# Fitting a minibinder to a clostridial dUTP diphosphatase

A tyrosine stands on a helix of dUTP diphosphatase from *Clostridium botulinum*, flanked by phenylalanines and valines, with polar side chains nearby. The starting design, a helical minibinder of 69 residues, was modelled with its first helix across this patch and its fourth alongside.

Target sequence: MKFTEMFDMQKKLDERIEVKHENSINFNDKIVATLVELSEFSNEVRWFKKWSNKSASPKEVILEEGVDILHFLLSLGNDIAAKGNDEGVKLFDYTSCNCGDDLSNIYIYFVGEIIELFYKYNKFDSFVMNVQYYTVMSIYLHLMKSIGFNEKDIETAYYKKNEINHKRQDNNY

Starting binder: MISKEDQILVLFFAKNSEFDEDDLEEAAKSALEFMGEVHDDFDPEEDLNDEDLIAELTDLVEKYFEAVQ

Co-folded model of the target and the binder:
Amino acid sequence: MKFTEMFDMQKKLDERIEVKHENSINFNDKIVATLVELSEFSNEVRWFKKWSNKSASPKEVILEEGVDILHFLLSLGNDIAAKGNDEGVKLFDYTSCNCGDDLSNIYIYFVGEIIELFYKYNKFDSFVMNVQYYTVMSIYLHLMKSIGFNEKDIETAYYKKNEINHKRQDNNY
Amino acid sequence: MISKEDQILVLFFAKNSEFDEDDLEEAAKSALEFMGEVHDDFDPEEDLNDEDLIAELTDLVEKYFEAVQ
Repeated sequence: MKFTEMFDMQKKLDERIEVKHENSINFNDKIVATLVELSEFSNEVRWFKKWSNKSASPKEVILEEGVDILHFLLSLGNDIAAKGNDEGVKLFDYTSCNCGDDLSNIYIYFVGEIIELFYKYNKFDSFVMNVQYYTVMSIYLHLMKSIGFNEKDIETAYYKKNEINHKRQDNNY
Repeated sequence: MISKEDQILVLFFAKNSEFDEDDLEEAAKSALEFMGEVHDDFDPEEDLNDEDLIAELTDLVEKYFEAVQ
């Protein structure tokens, strides 16, 4: 799956927010935000809540939370590209990983590889960072496919969410 | 020789494969087989017999794992 247009859309939104608020969220804060959004997504899917009789949330709600994860993954990728002076992560055709079918194992693996972005960001060159980021994006795609979302679902939902986020900036109070 | 994107994919597959740390050639060959599943430009039946390609990919894998330890 290619995210090239979505990377550019996300960069424009992030720059707009930074100018308007005279502040930017740093790389480490984006790592925290990614982990928070992953947890919010997981709360809507509910696979691990064996003590509850509640069903998973509607697919539309789950997809929206999945796009919130993607928002920060795209922002992280733009930071990696800028730091390394290497647009490679924005141009890759990402392949879903073969991460198995157990959602708890997928979640734990995803968290671990997201944390590796934090450990590597200031210690390694752009090539090492590109391998690490590719790994993270491939797990994201596997997770979304495991829940039943295809590439078109993800893309359409991102464009809709990006438009909403821009309108929120238009409505500055 | 191979594109930067294909190098990233080879390393992704090698990183996610089970292999002996003392046999990085096995990791490179395993990655090459997965490359054939996702890219039409790779054909494992021919590429696993290409000693120069296998040597190149083995060196790439070795250099990456030395860098990240």

Nothing was measured: all structures were computed, and each mutation's effect was inferred from the predicted interface. Every candidate was built from, and compared with, the best design so far, called the reference.

## The face of the first helix

The first candidate had valine in place of Ile8 (helix 1) and leucine in place of Val38 (helix 2), and was predicted to bind comparably to the reference. Val8 kept isoleucine's target partners, Phe92, Phe127, Asn130, Val131 and Tyr134, while Leu38 pressed more closely on target Thr95. Neither mutation was kept.

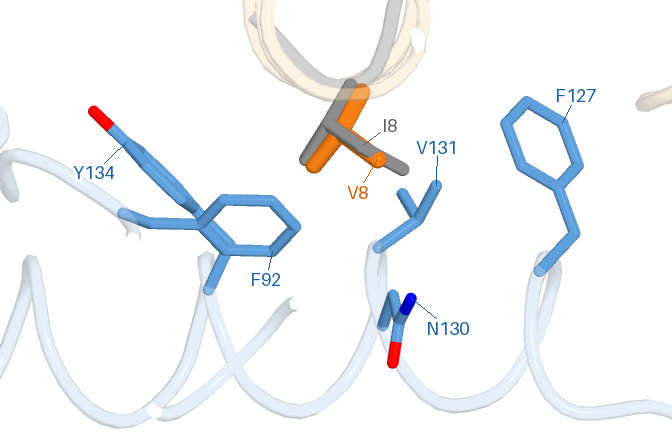
Valine in place of Ile8 among target Phe92, Phe127, Asn130, Val131 and Tyr134, with the old side chain gray, the new one orange and target residues blue. Dashes in these pictures mark polar contacts in a single prediction; the description keeps to bonds found in a majority of the models.

A variant with lysine in place of Glu5, alanine in place of Leu9, and arginine in place of both Lys15 and Tyr64 was predicted to lose much affinity. It could not be placed reliably. In the reference, Glu5 hydrogen-bonded to the target's Asp93 backbone, Leu9 lay against Tyr134, Lys15 formed a salt bridge with Glu113, and Tyr64, on helix 4, covered Val128 and Val131. Any of these disturbances could have mattered.

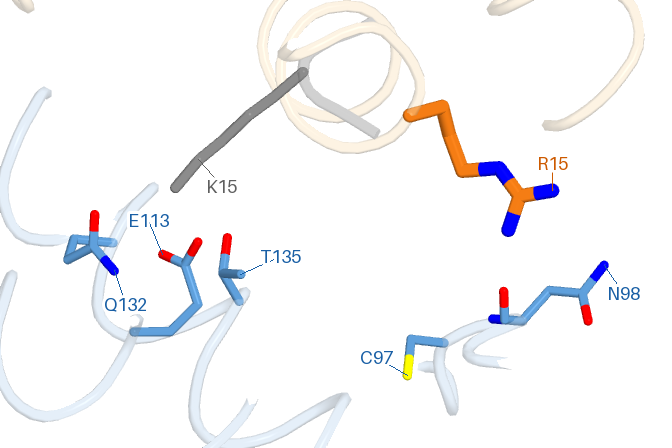
Arginine in place of Lys15, laid onto the earlier pose, near target Glu113, Gln132 and Thr135.

With valine in place of Ile8 and arginine in place of Leu9, Asn16 and Glu62, predicted binding went up. Arg9 still lay against target Tyr134 and added a hydrogen bond to the Asp93 backbone, as suits a long side chain with a polar tip. Arg16 kept the bond to target Tyr109 and gained one to the Asn98 backbone; Arg62 made no lasting contact. These bonds may have outweighed lost contacts with target Asp86 and Phe127. This candidate became the reference.

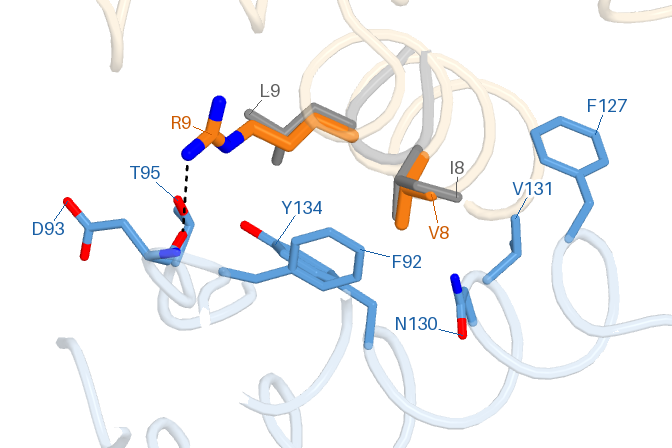
Valine in place of Ile8 and arginine in place of Leu9, near target Phe92, Asp93 and Tyr134.

The binder with arginine in place of Glu5, early in helix 1, was a far weaker predicted hit, with no dependable pose. Glutamate had rested on target Phe92 and bonded to the Asp93 backbone. Its carboxylate can accept a hydrogen bond from a backbone amide, which arginine's side chain cannot.

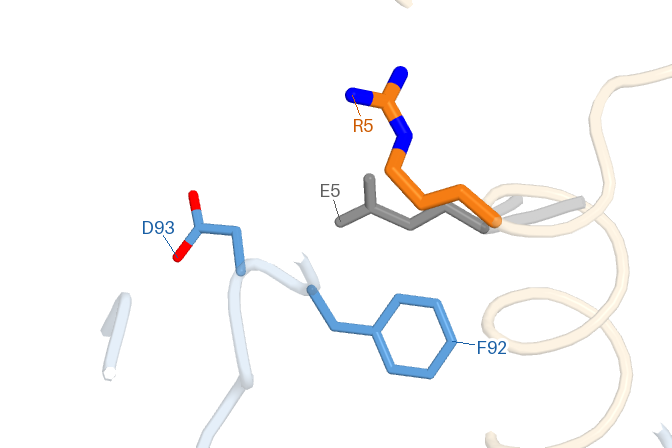
Arginine in place of Glu5 beside target Phe92 and Asp93.

## Around target Tyr134 and Phe127

The variant with leucine in place of Phe12, midway along helix 1, was expected to lose affinity. Leucine still met target Tyr134 and Thr135 but missed Cys97 and Ser138, suggesting that a ring covered this surface better.

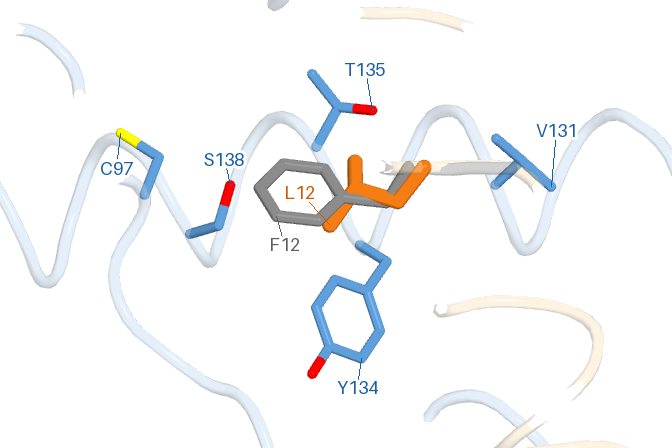
Leucine in place of Phe12 near target Cys97, Tyr134, Thr135 and Ser138.

With leucine in place of Glu5, tyrosine in place of Phe12, and lysine in place of Leu11 and Tyr64, computed binding fell steeply. No trustworthy pose emerged. Glu5's carboxylate was gone, and two charges replaced side chains that had covered target Phe127 and Val131, but no mutation could be judged separately.

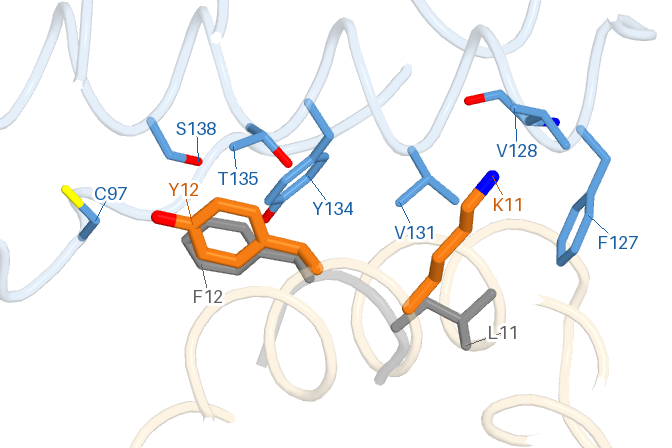
Tyrosine in place of Phe12 and lysine in place of Leu11, laid onto the earlier pose, near target Phe127, Val131 and Tyr134.

The binder with leucine in place of Phe12 and lysine in place of Arg16 was a much weaker predicted hit, and its position was uncertain. Leucine alone had cost less, so lysine probably added to the loss, perhaps by failing to bridge target Asn98 and Tyr109 as arginine had.

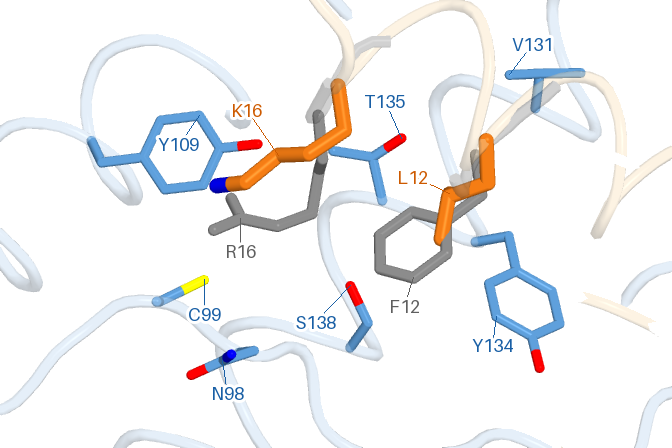
Leucine in place of Phe12 and lysine in place of Arg16, near target Asn98, Tyr109 and Tyr134.

The variant with isoleucine in place of Val8 was predicted to keep the reference's affinity. The extra carbon restored contact with target Phe127 without evident benefit. Either branched hydrophobic residue seemed to suit this spot, and valine stayed.

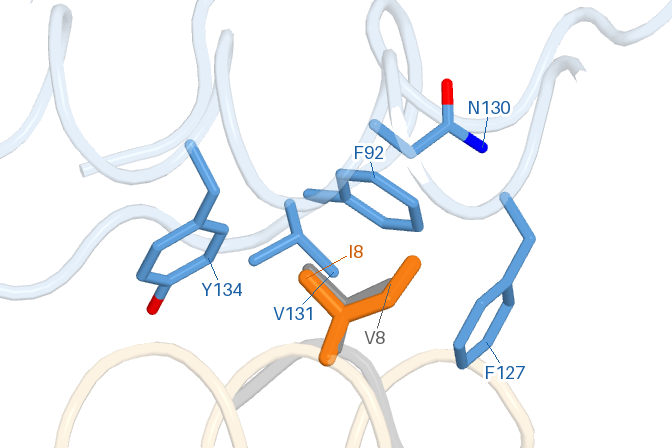
Isoleucine in place of Val8 among target Phe92, Phe127, Val131 and Tyr134.

With alanine in place of Leu11, predicted binding rose. Alanine still touched target Phe127 and Val131, and the binder's Val8 now reached Phe127 too. The smaller side chain may have let helix 1 settle more snugly. This candidate became the reference.

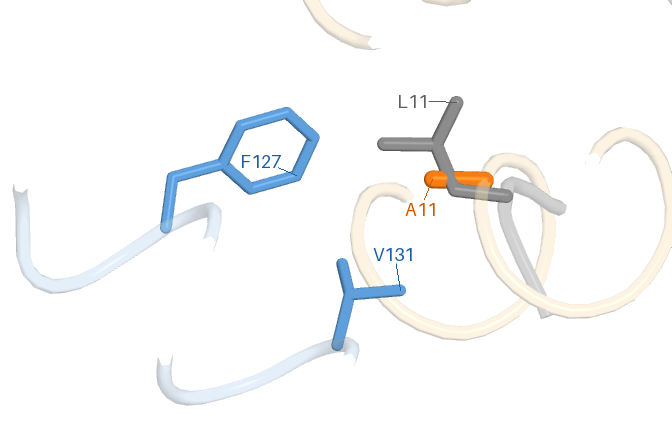
Alanine in place of Leu11 against target Phe127 and Val131.

The binder with isoleucine in place of Lys4 and serine in place of Val8 was a far weaker predicted hit, lacking a credible pose. Lys4 had held no lasting contact, whereas Val8 had sat among the target's aromatic rings. A small hydroxyl side chain in that oily setting was the likelier cause.

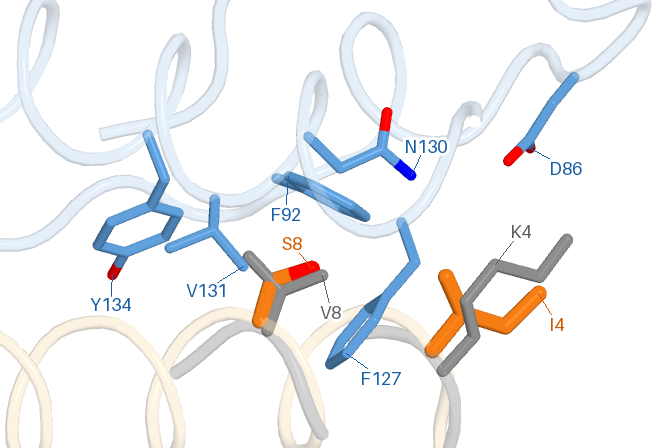
Serine in place of Val8 and isoleucine in place of Lys4, near target Asp86, Phe92, Phe127 and Tyr134.

## The flanking helices

The variant with isoleucine in place of Glu33 (helix 2) and valine in place of Leu60 (helix 4) was expected to retain about the same affinity. Position 33 stayed clear of the target, and Val60 only grazed target Phe127, which leucine had covered. That contact appeared dispensable; the reference was unchanged.

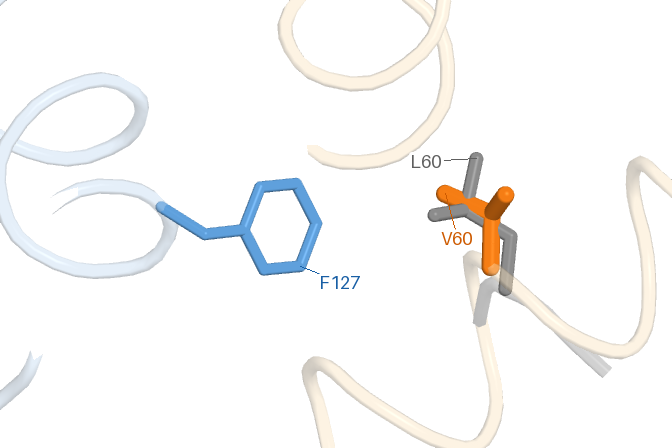
Valine in place of Leu60 beside target Phe127.

With valine in place of Ala67, late in helix 4, modelled binding went down. Alanine had brushed target Phe124 and Val128, while valine pressed on Val128. The contacts did not explain the loss, although valine is generally less comfortable in helices.

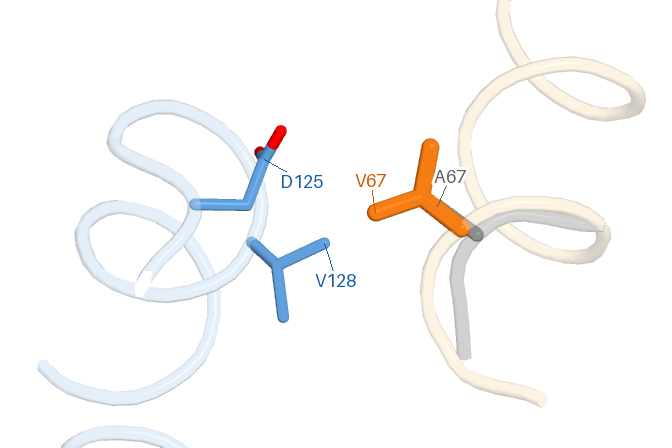
Valine in place of Ala67 near target Asp125 and Val128.

## The target's loop and neighboring polar groups

The binder with aspartate in place of Glu5 and histidine in place of Phe12 was a weaker predicted hit. Aspartate kept the charge but lost the bond to the target's Asp93 backbone, perhaps for lack of reach. Histidine bonded to target Thr135 but no longer touched Ser138.

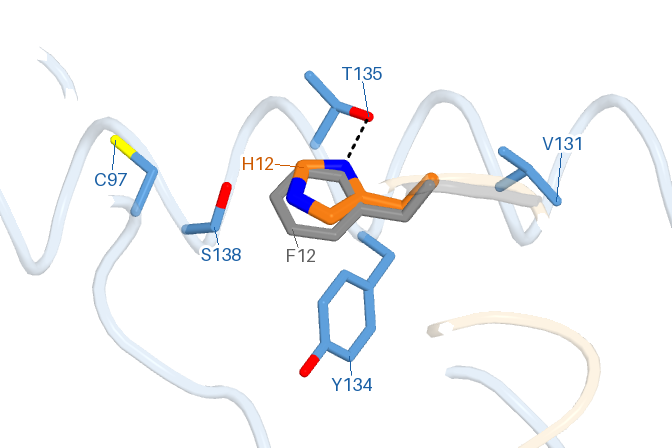
Histidine in place of Phe12 near target Tyr134, Thr135 and Ser138.

The variant with glutamine in place of Glu5, histidine in place of Arg9 and Phe12, and serine in place of Arg16 was predicted to lose affinity. Gln5 bonded to the target backbone at Lys90 and Leu91, and His12 to Ser96 and Thr135. However, both bonds to Asp93, the bond to Tyr109 and Val8's contact with Phe92 disappeared. The new arrangement apparently did not compensate.

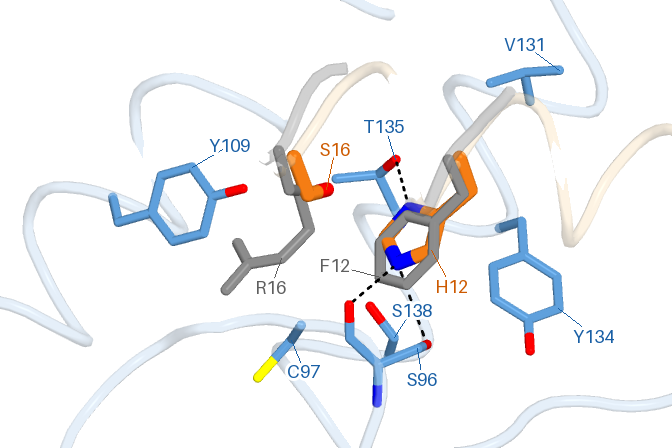
Histidine in place of Phe12 and serine in place of Arg16, near target Ser96, Tyr109, Tyr134 and Thr135.

With arginine in place of Glu5 and glutamine in place of Arg16, computed binding dropped sharply. Both positions still touched the target, but lost their bonds to its backbone at Asp93 and Asn98. Given its earlier effect alone, Arg5 may have sufficed to cause the fall.

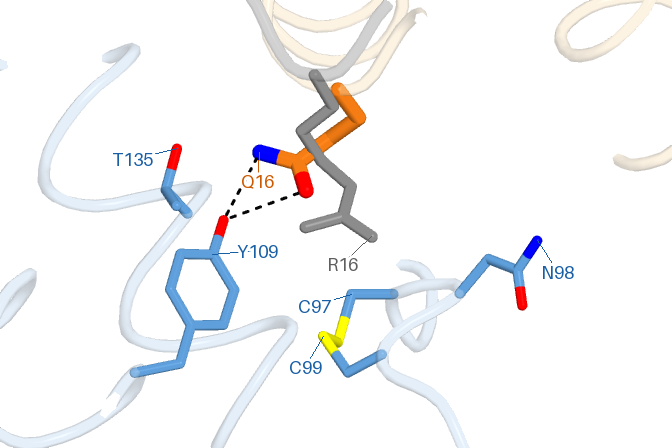
Glutamine in place of Arg16 near target Asn98 and Tyr109.

The binder with tyrosine in place of Phe12 and valine in place of Leu60 was a stronger predicted hit. Tyrosine preserved the ring's packing on target Tyr134, Thr135 and Ser138 and added a hydrogen bond to Ser138. Val60 drew back from target Phe127, which the binder's Lys63 now met, and Arg16 lost its bond to Tyr109. Since Val60 had appeared in a neutral pair earlier, tyrosine was the likelier contributor. This candidate became the reference.

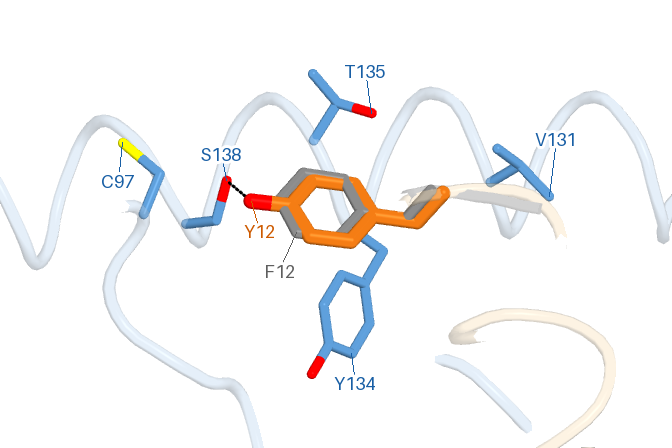
Tyrosine in place of Phe12 near target Tyr134, Thr135 and Ser138.

The variant with serine in place of Glu5, glutamine in place of Arg9, serine in place of Asp47 and leucine in place of Ala67 was expected to lose much affinity. Ser5 and Gln9 still touched target Phe92 and Tyr134, but both bonds to the Asp93 backbone vanished, a plausible cause. Leu67 lay against target Asp125 and Val128, and position 47, on helix 3, remained outside the interface.

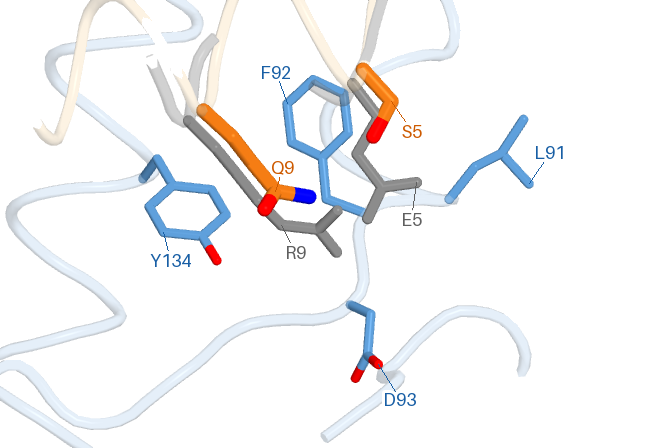
Serine in place of Glu5 and glutamine in place of Arg9, near target Phe92, Asp93 and Tyr134.

## The whole interface

The best design carried Val8, Arg9, Ala11, Tyr12, Arg16, Val60 and Arg62. It had a confidently modelled interface and was predicted to bind far better than the starting design.

Final binder: MISKEDQVRVAYFAKRSEFDEDDLEEAAKSALEFMGEVHDDFDPEEDLNDEDLIAELTDVVRKYFEAVQ

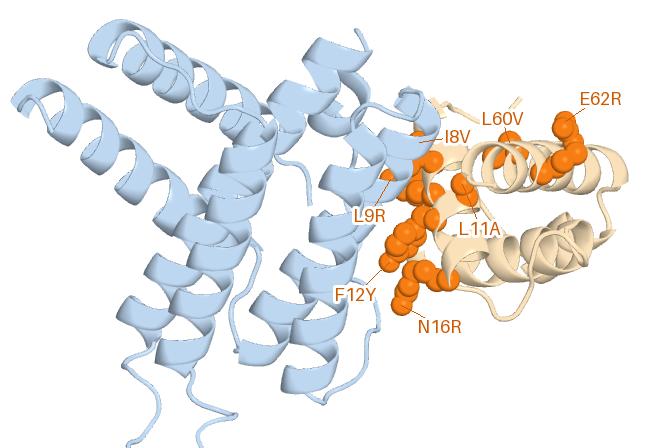
The final complex, with the target pale blue, the binder pale orange and side chains differing from the start as orange spheres.

The predictions favored a first helix with a hydrophobic center: valine or isoleucine at binder position 8, alanine at 11 against target Phe127 and Val131, and an aromatic ring at 12, probably best tyrosine, whose hydroxyl bonded to target Ser138. Around this center, they favored Glu5 and Arg9 holding the target's Asp93 backbone. Arg16 came with an improvement but made no steady contact in the final model. Lys15, paired with target Glu113, and Tyr64, covering Phe127 and Val131, persisted, though neither was tested alone.

The predictions disfavored arginine at position 5, leucine at 12 and valine at 67. Less certainly, because several mutations came together, they argued against any other replacement of Glu5, histidine at 12, serine at 8 and lysine at 11 or 64.